The starting design is a 70-residue minibinder with three helices, which sits against peptide deformylase from Pseudomonadota with its C-terminal tail tucked among the target's loops and helices.

Target sequence: MAIREILTVPDPILKEVSQPVDQVDDDLRELMDDMLQTMYAADGIGLAAIQVGVPKRVIVMDLAGSDEEAKPRYFVNPVLSDPSDTLKPYEEGCLSVPTVYDEIERPDRIHIQYLDYDGNECEEIAEGMFAVCIQHEMDHLEGVLFIDYLSRLKRQRAVQKVKKVEKSKDRDAA

Starting design: MSREEIERLLAGARERFEKTLGLLIAAAEDDPIEVTPEDIREAEERFRRKVSEAFSSGDYESLKYLFRNI

The predicted pose of the binder on its target:
Amino acid sequence: MAIREILTVPDPILKEVSQPVDQVDDDLRELMDDMLQTMYAADGIGLAAIQVGVPKRVIVMDLAGSDEEAKPRYFVNPVLSDPSDTLKPYEEGCLSVPTVYDEIERPDRIHIQYLDYDGNECEEIAEGMFAVCIQHEMDHLEGVLFIDYLSRLKRQRAVQKVKKVEKSKDRDAA
Amino acid sequence: MSREEIERLLAGARERFEKTLGLLIAAAEDDPIEVTPEDIREAEERFRRKVSEAFSSGDYESLKYLFRNI
């Protein structure tokens, strides 16, 4: 189990479309374990494999609060369907776009099919924060960042802000 | 939800906001052209607004995720 580097904009790997996996085997579970620990260390609630440089259709998530019992979730080869007509705004943030938060409108309800940590087929309806998070993470698997929904000016500002923040972190650490 | 639980959620949200603010302040001190005092002010205003919305609506669960990354 290891902490992996989280890639940030403008890393071009974040734009790649992730590929489905053939099965949930021990190697994939090791990746998912690493992803979950990486997510926790960064205080995130969701993470897609592409954000650690692995273009596979794998998502980890934990919606529990920091002082609540952990409830890790794993989604392999997830497929969304039947989005609601009702959109709800939510102010999103992303581990790959640190310090940037902005309002995104998404369907407030959507269906999901996936394989879990053990490779079992699962299907459920996502609502609330789960719906927000799973749609955000699914976009990562398509090479889409939440800032891609913003105006070109806002997106460009977001990328420049992240580059500067990351550069300043590197200088302070040196 | 108890007052103590709400206070814990707010404290967590404030801690996360302050971490983000610290990163923005450091970047602005290094190069205020790309990260400006306005970026810092906008982050402060966003925190204040989201906290106010949570208290006025009674949706305190939203504080659990404020300034967390999804």
């Amino acid at each position: 189990m290891a902490i992996r580097e989280i890639l940030t904009v403008p890393d071009p790997i974040l734009k790649e479309v992730s590929q489905p996996v053939d099965q949930v085997d021990d190697d994939l579970r090791e990746l998912m374990d690493d992803m979950l620990q990486t997510m926790y260390a960064a205080d995130g609630i969701g993470l897609a494999a592409i954000q650690v440089g692995v273009p596979k259709r794998v998502i980890v998530m934990d919606l529990a609060g920091s002082d609540e019992e952990a409830k890790p979730r794993y989604f392999v080869n997830p497929v969304l369907s039947d989005p609601s007509d009702t959109l709800k705004p939510y102010e999103e943030g992303c581990l790959s776009v640190p310090t940037v938060y902005d309002e995104i409108e998404r369907p407030d309800r959507i269906h999901i099919q996936y394989l879990d940590y053990d490779g079992n087929e699962c299907e459920e309806i996502a609502e609330g924060m789960f719906a927000v998070c799973i749609q955000h993470e699914m976009d990562h698997l398509e090479g889409v960042l939440f800032i891609d929904y913003l105006s070109r000016l806002k997106r460009q500002r977001a990328v420049q802000k992240v580059k500067k923040v990351e550069k300043s972190k590197d200088r302070d650490a040196a | 939800m108890s007052r103590e639980e709400i206070e814990r959620l707010l404290a967590g949200a404030r801690e996360r906001f302050e971490k983000t603010l610290g990163l923005l302040i450091a970047a602005a001190e290094d190069d205020p052209i790309e990260v400006t005092p306005e970026d810092i002010r906008e982050a402060e205003e966003r925190f204040r607004r989201k906290v106010s919305e949570a208290f006025s609506s009674g949706d305190y669960e939203s504080l659990k995720y404020l300034f967390r990354n999804i």

The binder's first helix lies along target T99 and the helix bearing K161, K164 and V165. Its second helix forms salt bridges with target E91, R157 and K161. Binder Y65 rests on target I45, L63 and M129, while the tail residues N69 and I70 make backbone hydrogen bonds with target I45 and G93. All structures and effects on binding described here come from computation, not experiment. Mutations always refer to the binder.

How does A27L/Y65W compare with the starting design?

Prediction: The mutant scores below it and is dropped. Binder L27 touches the same residues as the alanine did. Binder W65 reaches target Y90 but gives up the tyrosine's hydrogen bond to the target L63 backbone, and binder L23 and L24 lose packing. Either mutation could be responsible.

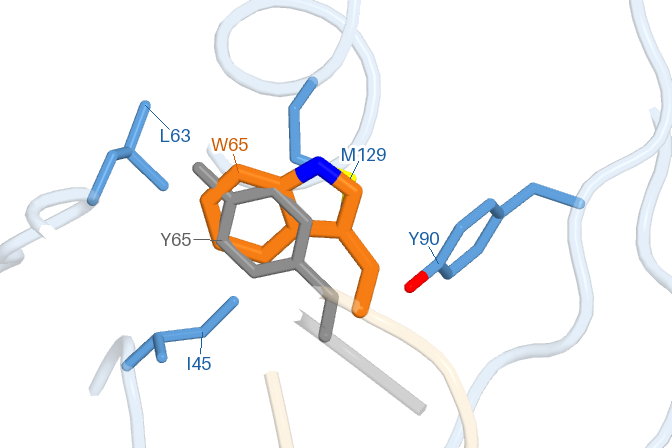
Y65W beside target I45, L63, Y90 and M129, with the old side chain gray, the new one orange and target residues blue. These views use one predicted model apiece and draw its polar contacts as dashes; the discussion ignores those that don't recur across predictions.

What happens with L24F/K64Y?

Prediction: This pair is expected to reduce affinity sharply. Binder F24 keeps contact with target K161 but leaves T99. At binder position 64, tyrosine trades a salt bridge with target E68 for a hydrogen bond to the A64 backbone and contact with S66.

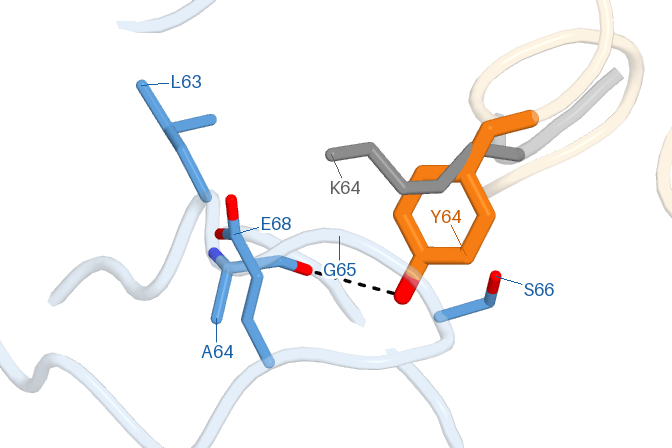
K64Y near target A64, G65, S66 and E68.

How does R16D/N69F fare?

Prediction: It scores far below the starting design. Binder D16 brings a negative charge close to target D43, where repulsion is plausible. Binder F69 preserves the backbone pairing with target I45, but its ring cannot replace the asparagine's hydrogen bonds to target C94 and Y101.

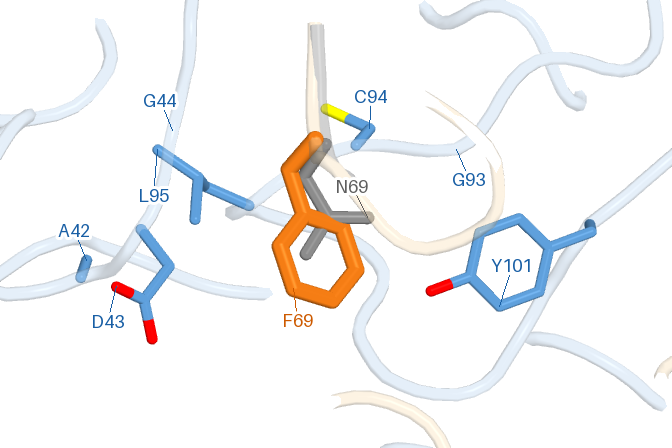
N69F among target G93, C94, L95 and Y101.

What is the effect of R16M/A27L?

Prediction: A large loss of affinity is expected. Binder M16 settles against target D43, and binder L27 extends to target S168. Meanwhile, binder T20 and L24 come away from target T99, suggesting that the first helix is less well seated.

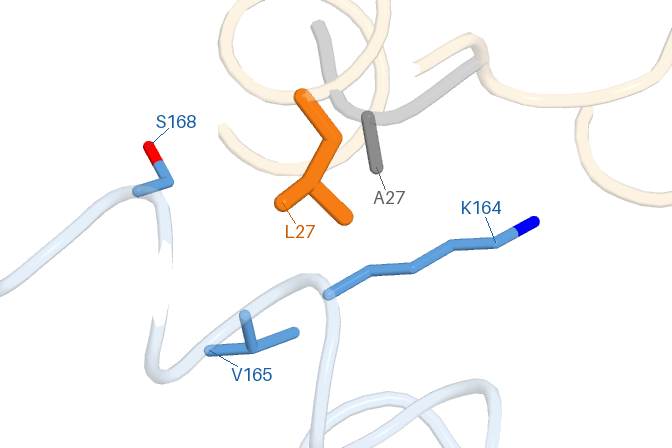
A27L beside target K164, V165 and S168.

Where does N69D/I70M rank?

Prediction: It scores above the starting design and becomes the running best. Binder D69 loses the hydrogen bond to target C94 but retains the one to Y101. The longer, flexible binder M70 adds packing with target Y90, M129 and V132, and its backbone gains hydrogen bonds to target L95 and H136. A better-filled pocket is a plausible explanation, though neither mutation is tested alone.

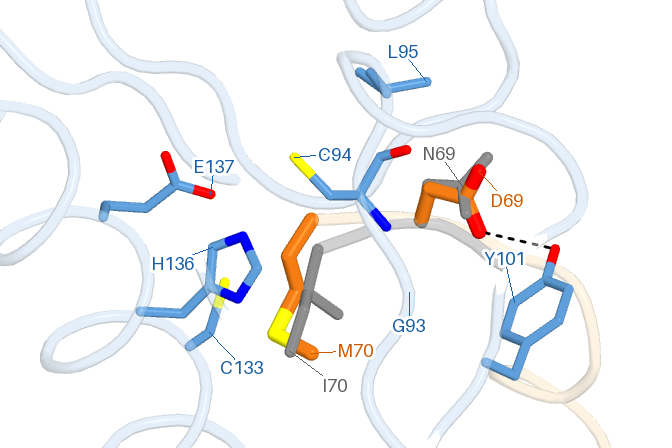
N69D/I70M among target G93, C94, L95, Y101, C133 and H136.

What does Y65D/M70W do to this running best?

Prediction: It is expected to reduce affinity greatly. Binder D65 hydrogen-bonds to target Y90 but lacks the ring that covered the hydrophobic I45 and L63. Binder W70 retains the methionine's packing partners yet loses the backbone bond to target L95, perhaps because its bulk shifts the tail.

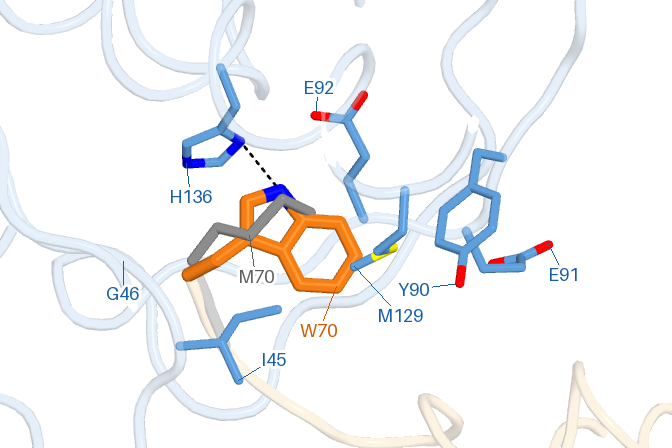
M70W surrounded by target I45, Y90, E92, M129 and H136.

How does F17Y/E29R compare?

Prediction: This mutant is expected to enhance affinity, and both mutations are carried forward. Neither position touches the target consistently before or after the change, so these contacts do not explain the gain.

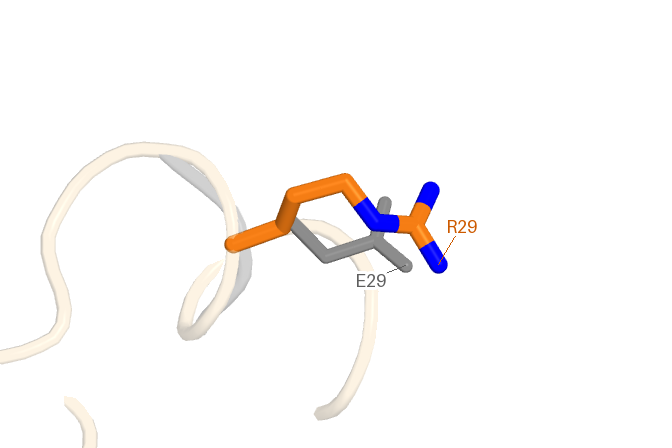
E29R, with no target residue near enough to be drawn.

What follows from A27S/D69Q?

Prediction: The mutant scores far below the running best. Binder position 27 shifts its contact from target V165 to K164. Binder Q69 bonds to the target C94 backbone instead of Y101, so the longer side chain may be poorly placed for the bond that aspartate makes.

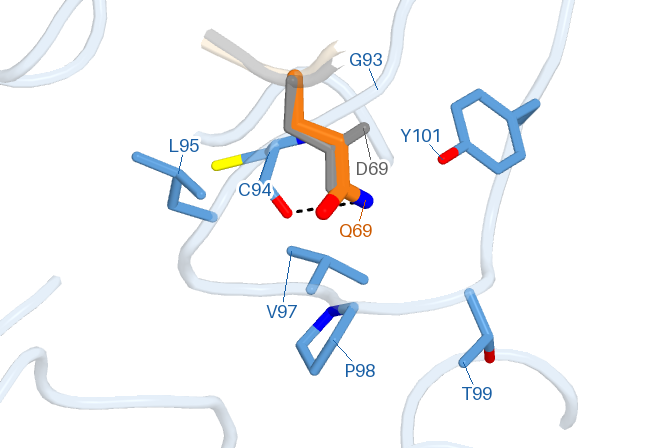
D69Q near target G93, C94, L95 and Y101.

How does the design respond to R16Y/L24Y?

Prediction: Its computed affinity falls steeply. Binder Y16 lies against target D43 and S66, which the arginine only grazed, but binder Y24 loses target K161. Binder T20 and L23 also part from target T99, as though the rings displace the first helix.

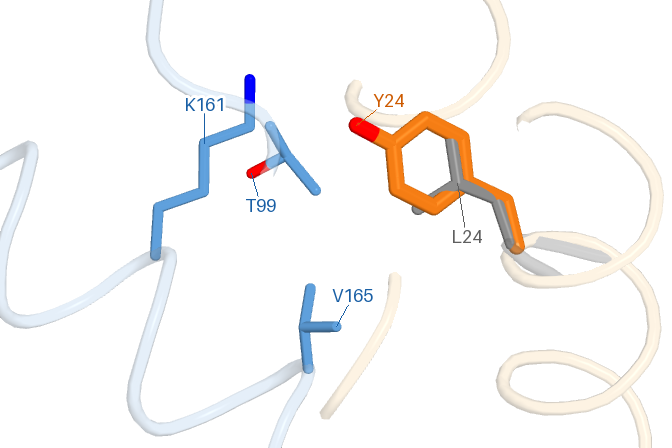
L24Y near target T99, K161 and V165, with the old binder laid onto the new pose.

What is expected of D31A/A43H?

Prediction: It scores above the running best and takes its place. Binder A31 still touches target K164, without the aspartate's salt bridge, and binder position 43 has no lasting target contact either way. The benefit may be indirect: binder R46 gains a hydrogen bond to the target Y101 backbone, and binder E61 no longer sits near the like charge of target E68.

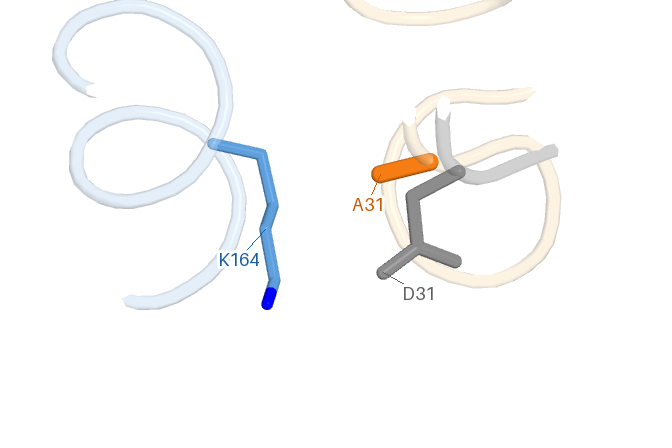
D31A beside target K164.

How does T20V/F67V perform?

Prediction: The pair is expected to reduce affinity. Binder V20 still meets target T99, and binder V67 still meets target Y101, while binder R68 moves a hydrogen bond from the backbone of target A64 to that of D43. Valine may cover a tyrosine less well than phenylalanine does, but the contacts offer no clear cause.

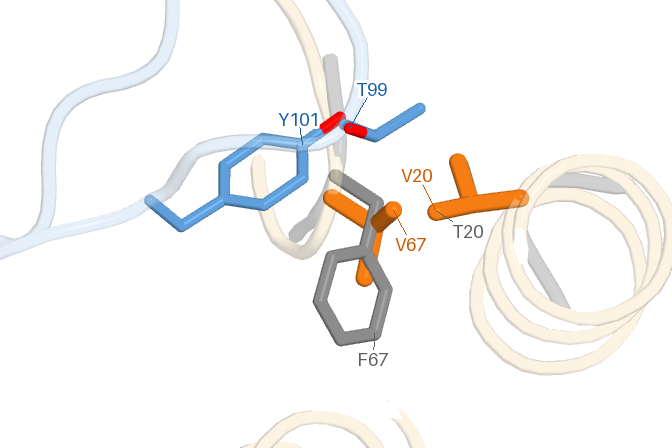
T20V/F67V beside target T99 and Y101.

What happens with R16K/A27R?

Prediction: It scores far below the running best. Binder K16 gains a salt bridge to target D43 and a hydrogen bond to S66, yet binder T20 and L23 lose their hold on target T99. Binder R27 still touches target V165, but a long, positive side chain may suit that lysine-rich helix poorly.

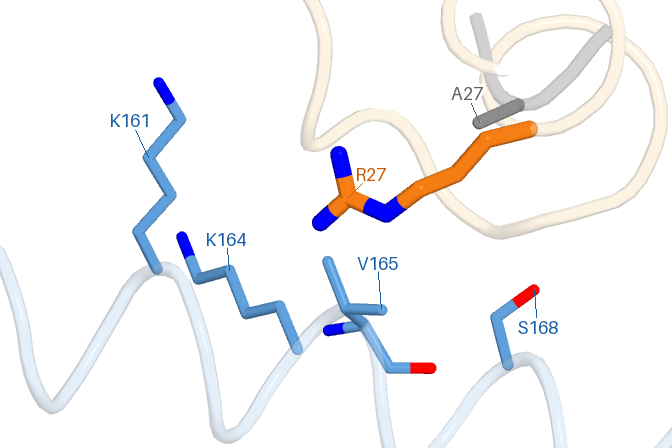
A27R near target K161, K164, V165 and S168, with the old binder laid onto the new pose.

Where does R29K/D69I rank?

Prediction: This mutant scores below the running best. In the model of that design, binder R29 now forms a salt bridge with target D172, which lysine does not keep. The nonpolar binder I69 loses both the hydrogen bond to target Y101 and contact with C94. Both mutations may contribute.

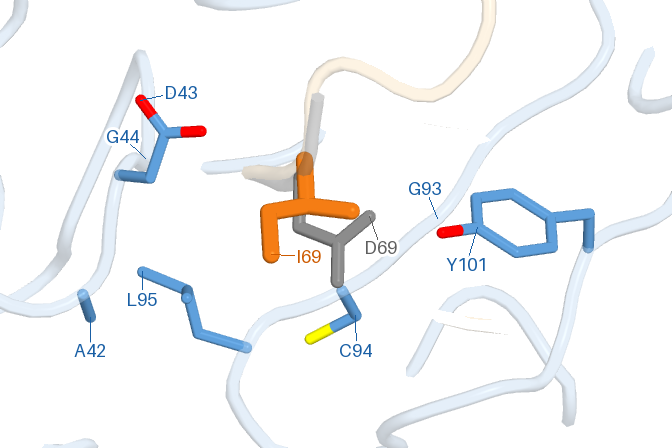
D69I among target G93, C94, L95 and Y101.

What is the effect of D30L/E34Q?

Prediction: Affinity is expected to stay about the same, and the running best is retained. Binder L30 replaces a hydrogen bond to target S168 and a salt bridge to R171 with packing against both and K167, possibly an even trade. Binder Q34 touches target K164 as the glutamate did.

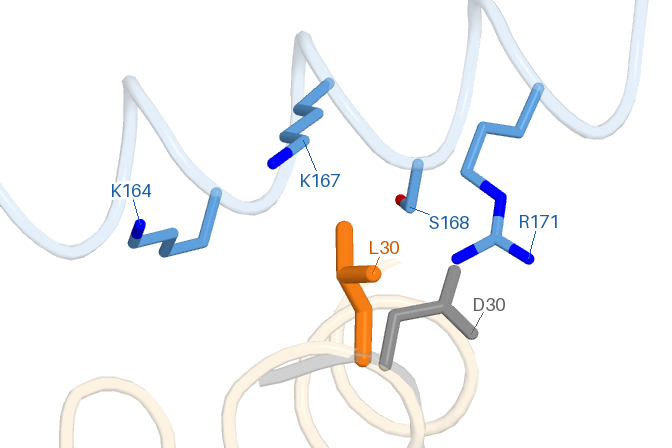
D30L beside target K164, K167, S168 and R171.

How does R49K/K64I fare?

Prediction: It scores roughly level with the running best and is not adopted. Binder K49 loses the salt bridge to target E91, while binder I64 loses the one to target E68 and only brushes G65. These charge pairs seem to add little, as is common where water competes for them.

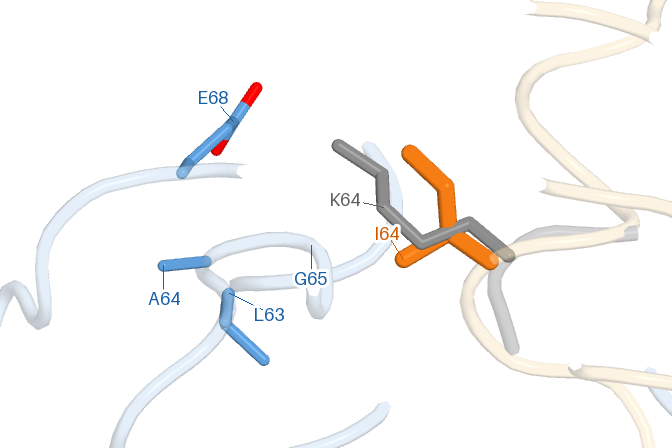
K64I near target L63, A64, G65 and E68.

What does R29G/K50H do?

Prediction: It is expected to reduce affinity substantially. Binder H50 hydrogen-bonds to target E91, which the lysine scarcely reached. However, binder G29 cannot bridge to target D172, and binder D39 loses its bridge to target R157. Glycine's flexibility may also loosen the first helix.

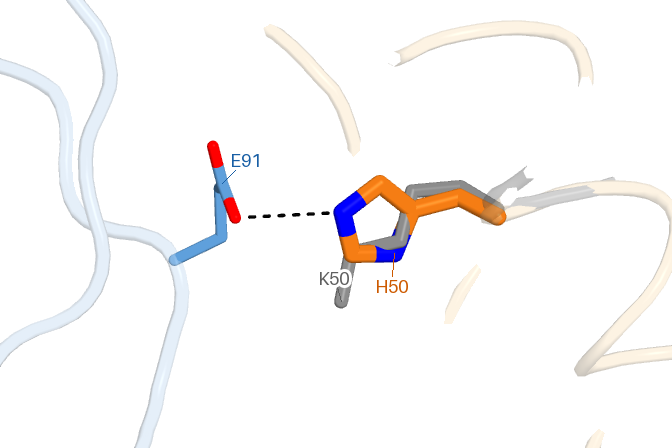
K50H beside target E91.

How does R46Y/K64H compare?

Prediction: Little change in affinity is expected, so the running best stands. Binder Y46 lies against target E91 and Y101 without the arginine's polar bonds. Binder H64 exchanges the bridge to target E68 for a hydrogen bond to the A64 backbone and contact with S66. Tyrosine made the same exchange in L24F/K64Y, hinting that L24F was the costlier mutation there.

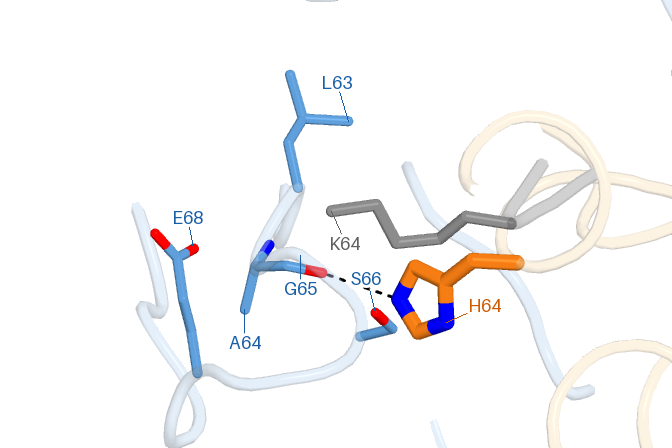
K64H near target A64, G65, S66 and E68.

What follows from R49H/R68F?

Prediction: The mutant scores below the running best. Binder H49 loses the bridge to target E91. Binder F68 touches target D43 and I45, but forfeits the salt bridge to D43 and the hydrogen bond to the A64 backbone. Since R49K/K64I tolerates losing that same E91 bridge, R68F is the likelier cause.

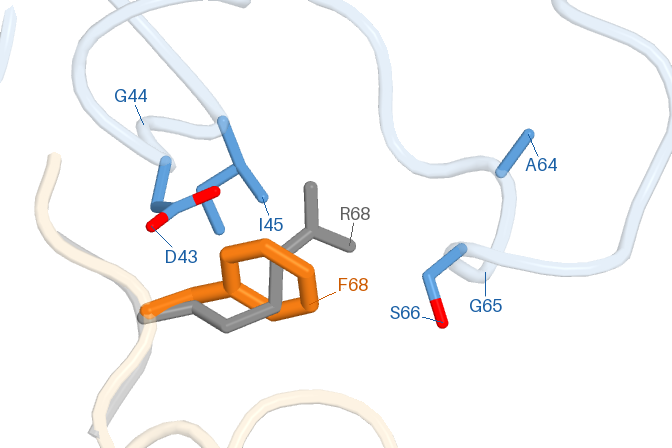
R68F among target D43, G44, I45 and A64.

The best design overall carries F17Y/E29R/D31A/A43H/N69D/I70M. It scores far above the starting design, and its interface is predicted with confidence.

Final design: MSREEIERLLAGARERYEKTLGLLIAAARDAPIEVTPEDIREHEERFRRKVSEAFSSGDYESLKYLFRDM

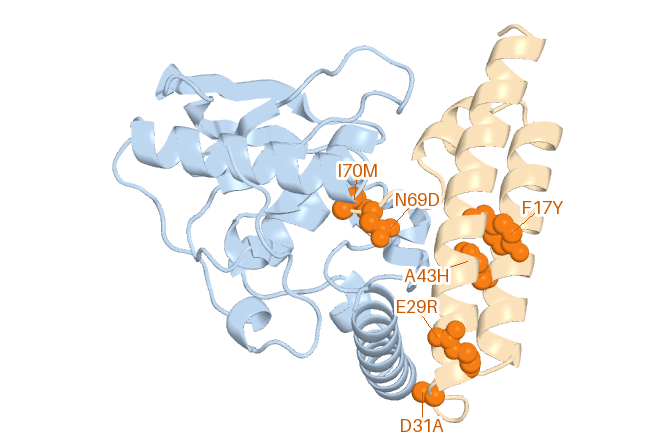
The final complex, with the target pale blue, the binder pale orange and side chains that differ from the start as orange spheres.

Because the mutations come in pairs, the preferences of single positions are inferences. The predictions favor a binder tail whose backbone pairs with target I45, G93 and L95. At binder position 70 they favor a flexible hydrophobic side chain, methionine, reaching target M129, V132 and H136. Position 69 appears to need a short polar side chain that hydrogen-bonds to target Y101, as aspartate and asparagine do. Nearby, the favored binder keeps a positive R68 against target D43, an aromatic F67 against target Y101, and Y65 over target I45, L63 and M129.

Along the binder's first helix, the predictions favor T20, L23 and L24 seated on target T99, a small alanine at 27 facing target V165, and arginine at 29 within reach of target D172. Binder positions 30, 34, 46, 49 and 64 appear more tolerant, each accepting a replacement in a mutant that scores about the same.

The choices to avoid, on these predictions, are aromatic rings at binder position 24, larger residues at 27, glycine at 29, long or nonpolar side chains at 69, and loss of the tyrosine at 65 or the charge at 68. New contacts at position 16 do not appear to repay lifting the first helix away from target T99.